# Mutating a nanobody against ribosomal protein uL24

The target is large ribosomal subunit protein uL24 from Verrucomicrobiota: MKKRGQKKCIVPLKKFPVKRGDEVIVISGSERGKKGKVLQVLREKSKVIVEGIRMMKKAVRPTQENPQGGIIEKEAPISISNVMIFSRWEERQKKKKSASTTEA

The starting nanobody, numbered sequentially rather than by an antibody scheme: DVQLVESGGGLVQPGGSLRLSCAASGDTSSIFAMGWYRQAPGKQRELVATIFVGGVTIYADSVKGRFTISRDNAKNTVYLQMNSLRPEDTAVYYCNAEIIYNPDDSIDYWGQGTLVTVSS

In silico complex, binder last:
């Protein structure tokens, strides 16, 4: 009989590293280097919508409020792993002074 | 790999100015931020100024208003304009380039340093 660890420890709900209103920088992808405010967190998909980031054109269907429809630009979701809290990045730059062991 | 070459250091009188340059070569498209750090004799290396690829800058409080960091993206070169130099600015100035893979995984490249001496 092999010993099998029956881990019933349900992984706690992932604490999201960002919340609506946080200022973030994009660290990878086509939007790399842009800074913006988090508009929405899509927790189930591990994505965020950031103001002004990854603008995509979206056709809207005619409605009573907008009978002509048209093309609007809206921010598309980006992966949470592609952003970093700006103040965290800023503090990391200042801390490099103490970790200057060169590996080159 | 990224290689960094600093230049522009030297001897200058108090109140004088110098402009440091740091040219990056190699795999430069991955660089997220470049900056300047300095180390005075007997002290730890400290941040002077940093500029990230989006143009946001950070300065140490001791140099705000006197030093200006800028970047020429076409040449992958950053500059540090140092004005109103003081004897306490004397240090070896090191260029840094940072590549970020994710919020918890990054690598830094450092240059060999350029000496700045401010003395009358």
């Amino acid at each position: 009989m092999k010993k099998r660890g029956q881990k019933k420890c349900i992984v706690p709900l992932k604490k999201f590293p960002v919340k609506r209103g946080d200022e973030v920088i994009v660290i990878s992808g086509s939007e790399r280097g842009k800074k913006g405010k988090v508009l929405q967190v899509l927790r189930e998909k591990s994505k965020v919508i950031v103001e002004g980031i990854r603008m995509m054109k979206k056709a809207v269907r005619p409605t009573q409020e907008n009978p002509q429809g048209g093309i609007i630009e809206k921010e598309a979701p980006i992966s949470i792993s592609n952003v970093m809290i700006f103040s965290r990045w800023e503090e990391r730059q200042k801390k490099k002074k103490s970790a200057s062991t060169t590996e080159a | 790999d990224v290689q960094l070459v600093e230049s522009g250091g030297g001897l200058v009188q108090p109140g004088g100015s110098l402009r440091l340059s740091c040219a990056a070569s190699g795999d430069t498209s991955s660089i997220f931020a470049m900056g300047w750090y300095r180390q005075a004799p007997g002290k730890q290396r400290e941040l002077v100024a940093t500029i990230f690829v989006g143009g946001v800058t950070i300065y140490a409080d001791s140099v705000k208003g006197r030093f200006t960091i800028s970047r020429d993206n076409a040449k992958n070169t950053v500059y540090l304009q140092m004005n109103s130099l003081r004897p306490e600015d004397t240090a070896v100035y090191y260029c840094n380039a940072e590549i970020i893979y994710n919020p918890d995984d990054s690598i830094d490249y450092w240059g060999q340093g350029t000496l700045v001496t401010v003395s009358s």

All structures and changes in binding described here are computational predictions, not laboratory measurements.

## N96->K/D108->S

This mutant ranks higher than the starting design and becomes the incumbent. Both CDR3 residues originally engage target K96, N96 through a hydrogen bond and D108 through a salt bridge. The binder's new lysine hydrogen-bonds to target Q93 instead, while S108 only grazes target T101. Binder E98 also loses its salt bridge to target K96, so charge pairing there seems dispensable, though neither mutation can be credited alone.

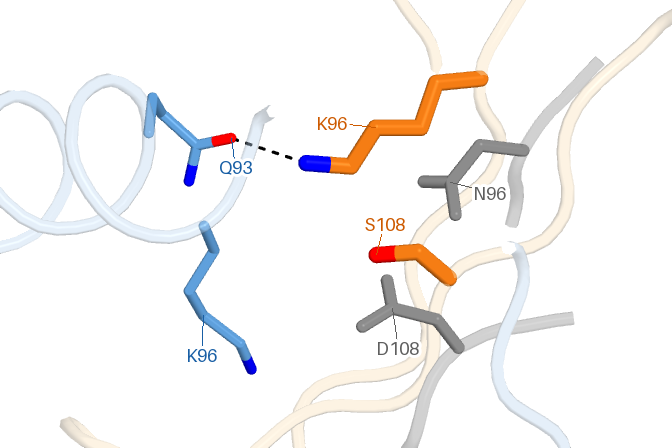
N96->K/D108->S near target Q93 and K96, with old side chains gray, new ones orange and target residues blue. Dashes in these pictures mark polar contacts in a single prediction; some don't hold up in repeat predictions, and the text doesn't count them.

## I107->V

The ranking is essentially unchanged, and the incumbent stays. I107 in CDR3 only brushes target T102, and valine, one carbon smaller, makes no lasting contact. So marginal a contact probably contributes little.

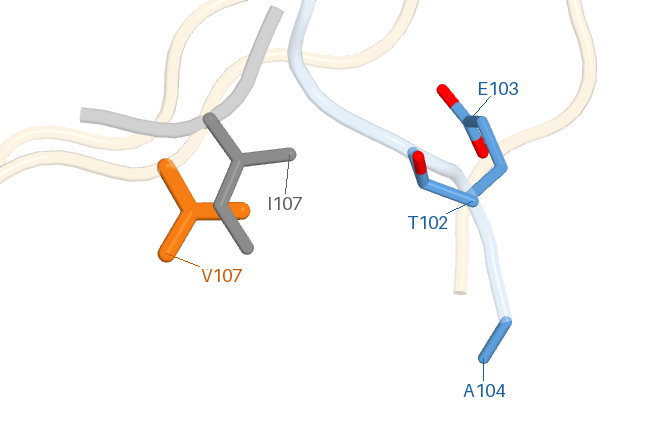
I107->V near target T102, E103 and A104.

## F32->E/D104->W

The pair ranks far lower, with no reliable binding pose predicted. In the incumbent, F32 of CDR1 lies against target I25, V26, I27 and R32, and D104 of CDR3 forms a salt bridge with target R88. Placing a carboxylate on that largely hydrophobic patch is plausibly costly, although the bulky tryptophan may also contribute.

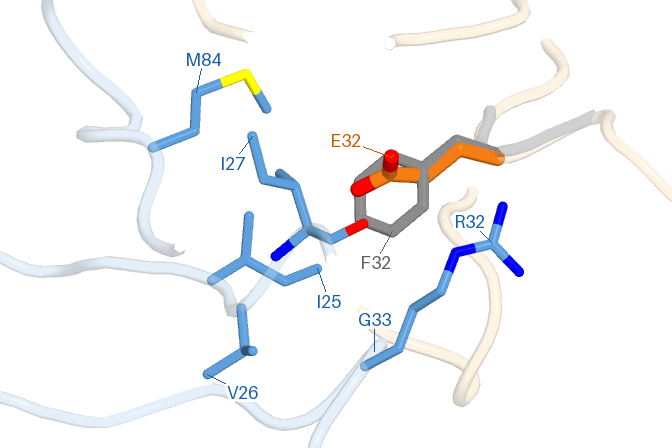
F32->E overlaid on the incumbent's pose, beside target I25, V26, I27 and R32.

## K96->R/I100->T

These CDR3 mutations rank far below the incumbent and leave the pose uncertain. Arginine keeps the charge of binder K96 but changes the geometry of the group that bonds to target Q93. Threonine is smaller and more polar than I100, which rests on target I27 and M84. Either disturbance could be responsible.

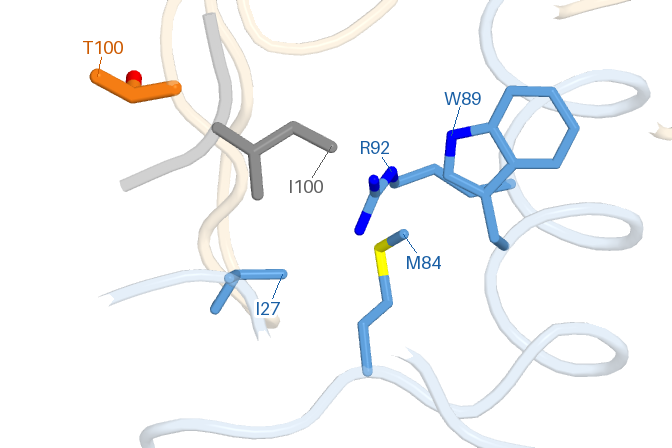
I100->T overlaid on the incumbent's pose, with target I27, M84, W89 and R92.

## F32->R/Y101->K

The mutant ranks much lower and cannot be placed with confidence. Y101 in CDR3 has no persistent target contact, which makes the loss of F32's packing the likelier cause. Arginine would bring a charge onto target I25 and I27, next to the already positive R32.

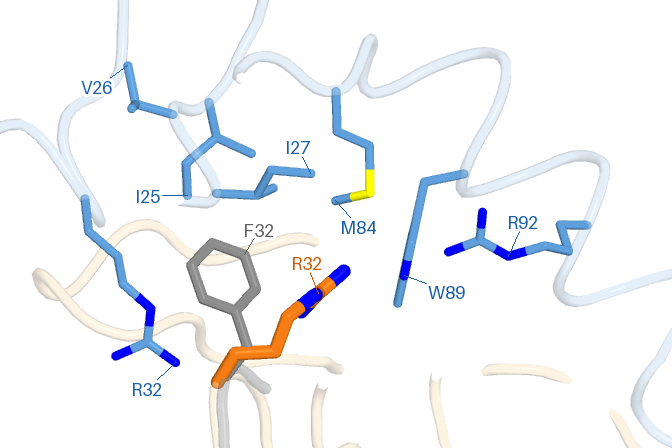
F32->R overlaid on the incumbent's pose, among target I25, V26, I27 and R32.

## I100->Y/I107->V

This combination ranks far lower, without a dependable pose. Because I107->V is neutral alone, the tyrosine is the probable culprit. Its long, flat ring may not fit where the compact isoleucine meets target I27 and M84.

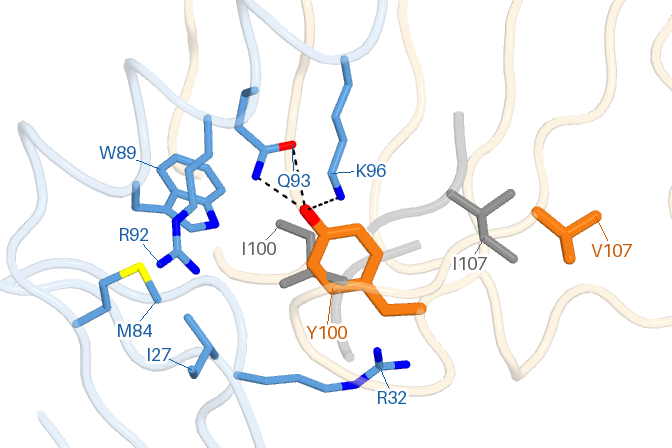
I100->Y/I107->V with target residues including I27, M84, W89 and R92.

## F32->P/S108->D

The result ranks well below the incumbent, and no convincing complex emerges. Proline lacks the reach of the F32 ring across target I25, V26 and I27, and it constrains the CDR1 backbone. S108->D restores a residue that the starting design accommodates, so suspicion falls mainly on the proline.

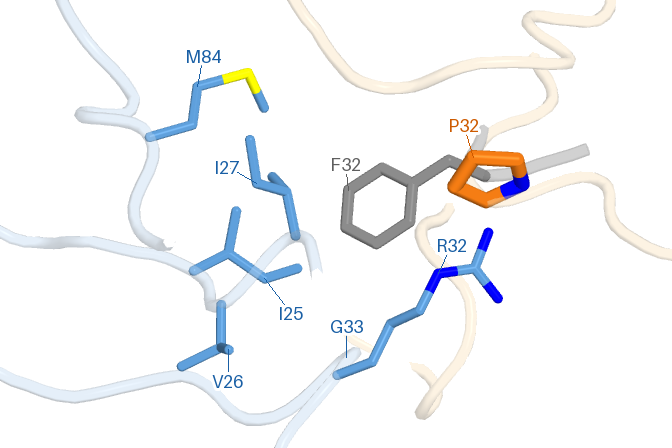
F32->P overlaid on the incumbent's pose, near target I25, V26, I27 and R32.

## S30->I

On its own, this mutation ranks far lower and leaves the binding mode unresolved. S30 in CDR1 makes only glancing contact with target R32, too little to explain the drop. A branched hydrophobic side chain may disturb the way the loop approaches that arginine.

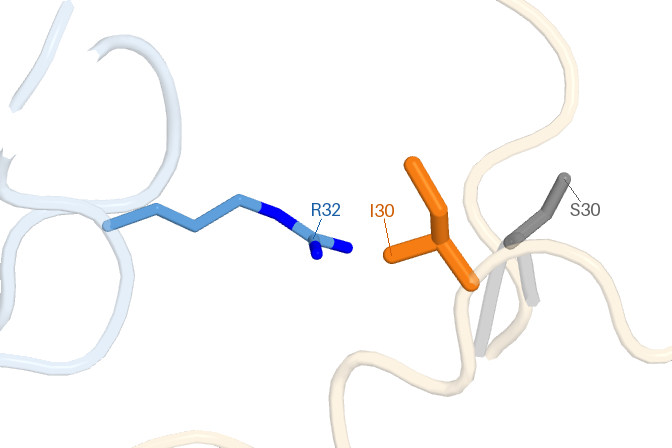
S30->I overlaid on the incumbent's pose, next to target R32.

## G54->F

Phenylalanine here ranks much lower, with no trustworthy pose. G54 in CDR2 just reaches target G33. Two glycines allow a close approach that a ring could block, and the loop may also rely on glycine's backbone freedom.

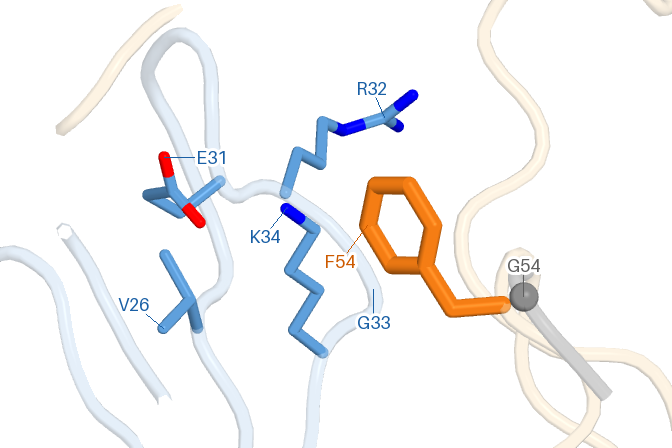
G54->F overlaid on the incumbent's pose, by target R32, G33 and K34.

## D104->Y

The tyrosine mutant ranks higher and takes over as incumbent. It gives up the salt bridge to target R88 and makes only light contact with target R92. The binder shifts, however, and its P103 now packs against target V83 as well as I27 and S81. The benefit may come from this reseating of CDR3, since the tyrosine's own contact explains little.

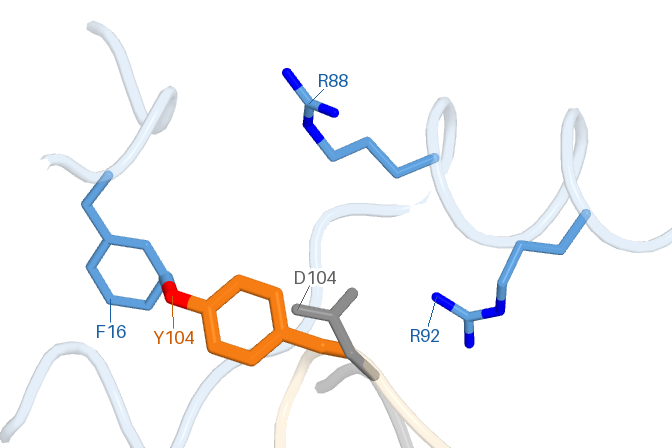
D104->Y with target F16, R88 and R92.

## P103->L/D105->S

Together these CDR3 mutations rank far lower. In an altered pose, L103 retains target I27 and S81 but loses V83. D105 has no stable contact, whereas its serine replacement skims target I10, V11 and L13. Binder I100 and I107 also reach target L13 and K8, respectively, but these new contacts near the target's N-terminus apparently do not compensate for the rearrangement.

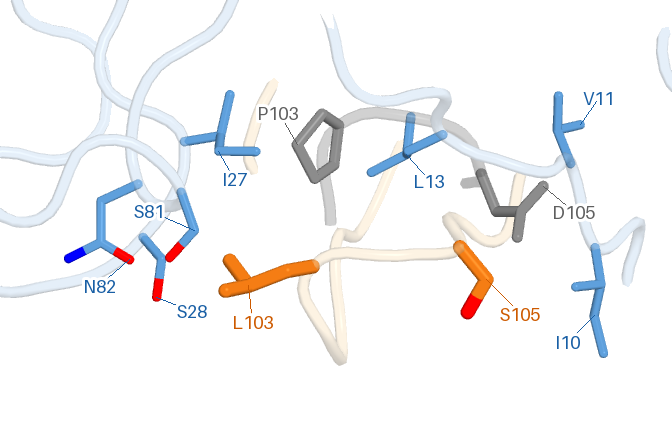
P103->L/D105->S, with the incumbent overlaid on the mutant's pose, near target I10, V11, L13, I27 and S81.

## P103->L

Alone, the leucine also ranks far below the incumbent. It keeps target I27 but trades S81 and V83 for M84, as the binder moves and its S30 gains a backbone hydrogen bond to target R32. Leucine suits such hydrophobic neighbors chemically, so the cost may lie in losing proline's rigidity or in how the rest of this binder fits the shifted pose.

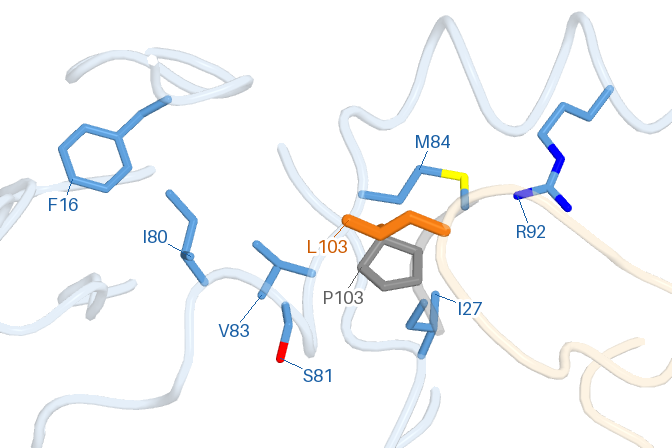
P103->L among target I27, S81, V83 and M84.

## F52->Y/Y101->N

The double mutant ranks far lower and lacks a well-defined pose. F52 in CDR2 sits against target I25, F86 and W89, where an added hydroxyl could be crowded or left without a partner. Binder Y101 only grazes target I27, but its replacement might affect the shape of CDR3, so the cause remains open.

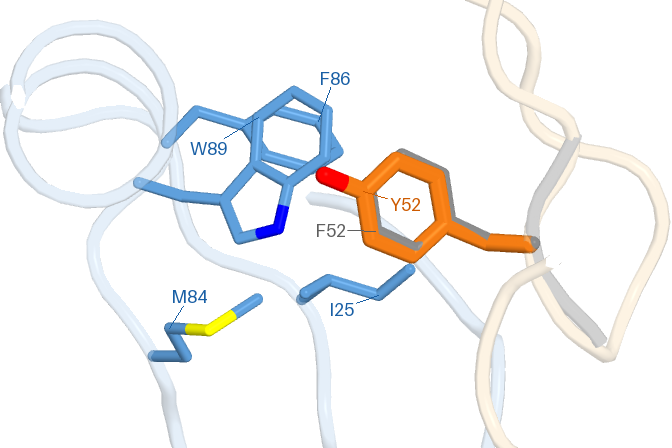
F52->Y overlaid on the incumbent's pose, with target I25, M84, F86 and W89.

## F32->L/Y104->D

This mutant ranks lower, although a shifted complex is still predicted. F32 covers target I25, V26, I27, R32 and G33, while leucine reaches only I27 and R32. The restored D104 finds no lasting partner, not even target R88. Leucine may be a partial substitute for the ring, but undoing the favorable tyrosine could also account for the decline.

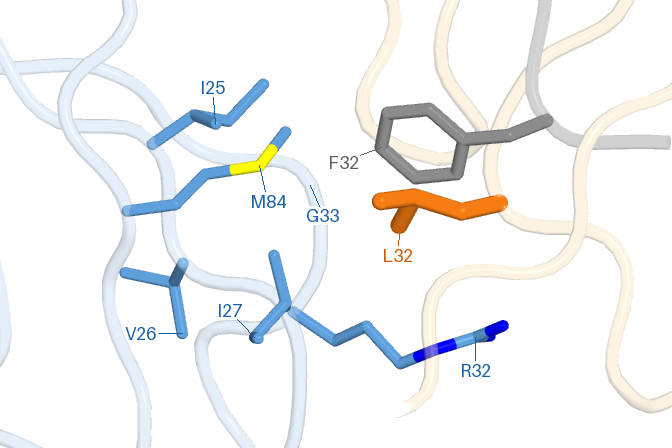
F32->L beside target I25, V26, I27, R32 and G33.

## V53->S/P103->V

These two rank much lower, and the pose becomes unreliable. V53 in CDR2 leans on target R32, and serine offers less nonpolar surface for that contact. Valine removes the proline ring that lies on target I27, S81 and V83. Either loss could matter.

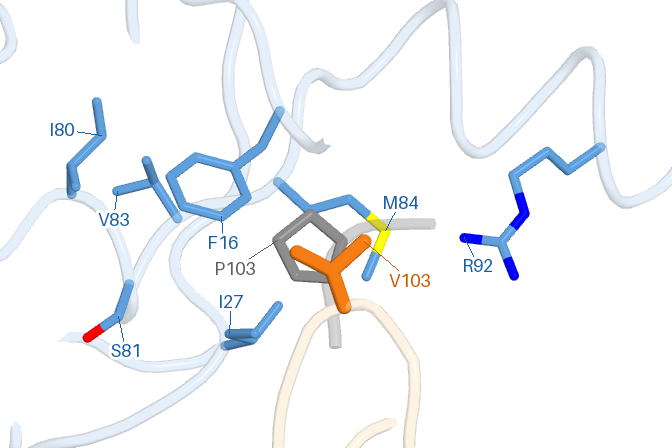
P103->V with target I27, S81, V83 and M84.

## F52->T/P103->L

The pair ranks higher and becomes the incumbent. F52's packing on target I25, F86 and W89 gives way to a threonine that hydrogen-bonds to the backbone of target G33 while touching G33 and W89. L103 again settles on target I27 and M84. As the pose shifts, binder F32 exchanges target V26 for W89 and binder I100 leaves M84. New hydrogen bonds link the backbone of binder S29 to target R32, and binder Y37 to the backbone of target Q93.

Since P103->L alone ranks far lower from the same parent, F52->T makes the difference in this background. The smaller residue may let the binder settle into a position that suits the leucine. Threonine with P103 retained is untested.

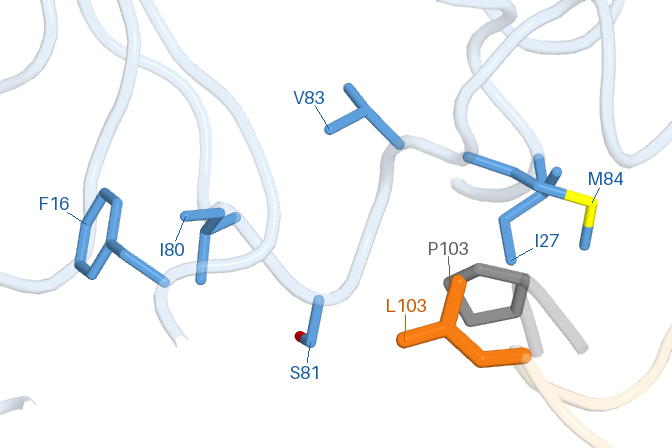
P103->L with target I27, S81, V83 and M84.

## S30->R/F32->Y

The mutant ranks far lower, with no credible pose, so the incumbent stands. Arginine at binder position 30 would put a positive charge near target R32, which the serine only brushes. Tyrosine adds a hydroxyl to a ring surrounded by target I25, I27, R32, G33 and W89. Repulsion and crowding are both plausible, and this mutant cannot separate them.

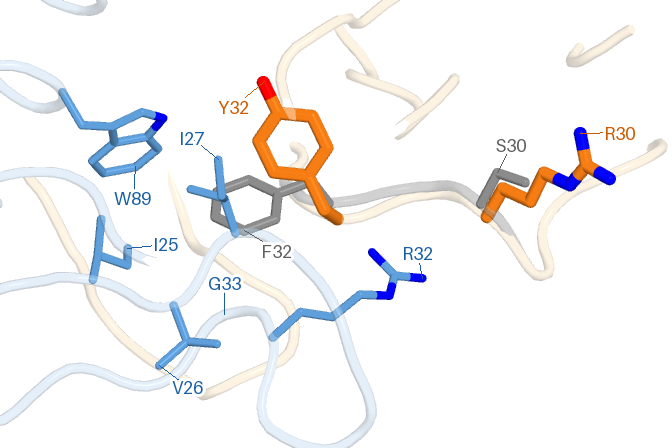
S30->R/F32->Y overlaid on the incumbent's pose, near target I25, I27, R32 and W89.

## The resulting design

The best design carries F52->T/N96->K/P103->L/D104->Y/D108->S. It ranks far higher than the start, and its predicted interface is moderately confident.

Its sequence is: DVQLVESGGGLVQPGGSLRLSCAASGDTSSIFAMGWYRQAPGKQRELVATITVGGVTIYADSVKGRFTISRDNAKNTVYLQMNSLRPEDTAVYYCKAEIIYNLYDSISYWGQGTLVTVSS

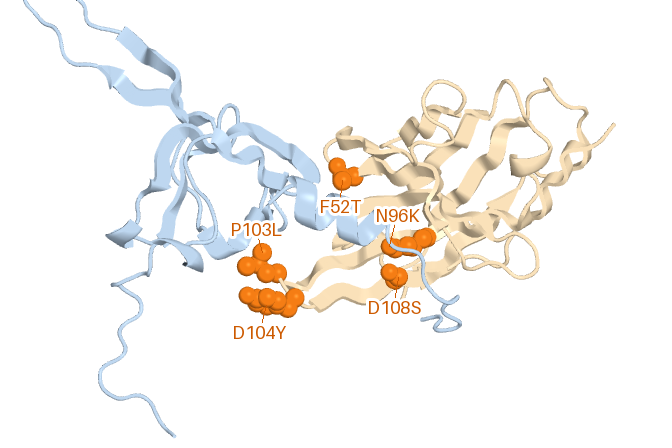
The whole final complex, with the target pale blue, the binder pale orange and side chains that differ from the start as orange spheres.

## What this target wants from a binder

The predictions favor nonpolar coverage of target I25, I27, M84 and W89. Binder F32 is central, and every mutant replacing it ranks lower, though each also carries a second mutation. A compact hydrophobic residue such as I100 suits target I27, while binder V56 and I58 extend the packing to target F86 and W89. At binder positions 52 and 103, threonine with leucine is preferred, and phenylalanine with leucine is best avoided.

Hydrogen bonds surround this patch. The backbones of binder S29 and I31 meet target R32, T52 meets target G33, E98 meets target W89, and binder Y37 and K96 meet target Q93. Framework residues 44 to 47 lie along target Q93 to K97.

Although the target is rich in lysine and arginine, the predictions do not require acidic partners for them: tyrosine outranks aspartate at binder position 104, and the final interface has no salt bridges. They favor keeping binder S30 and G54 small and avoiding charge or proline at position 32.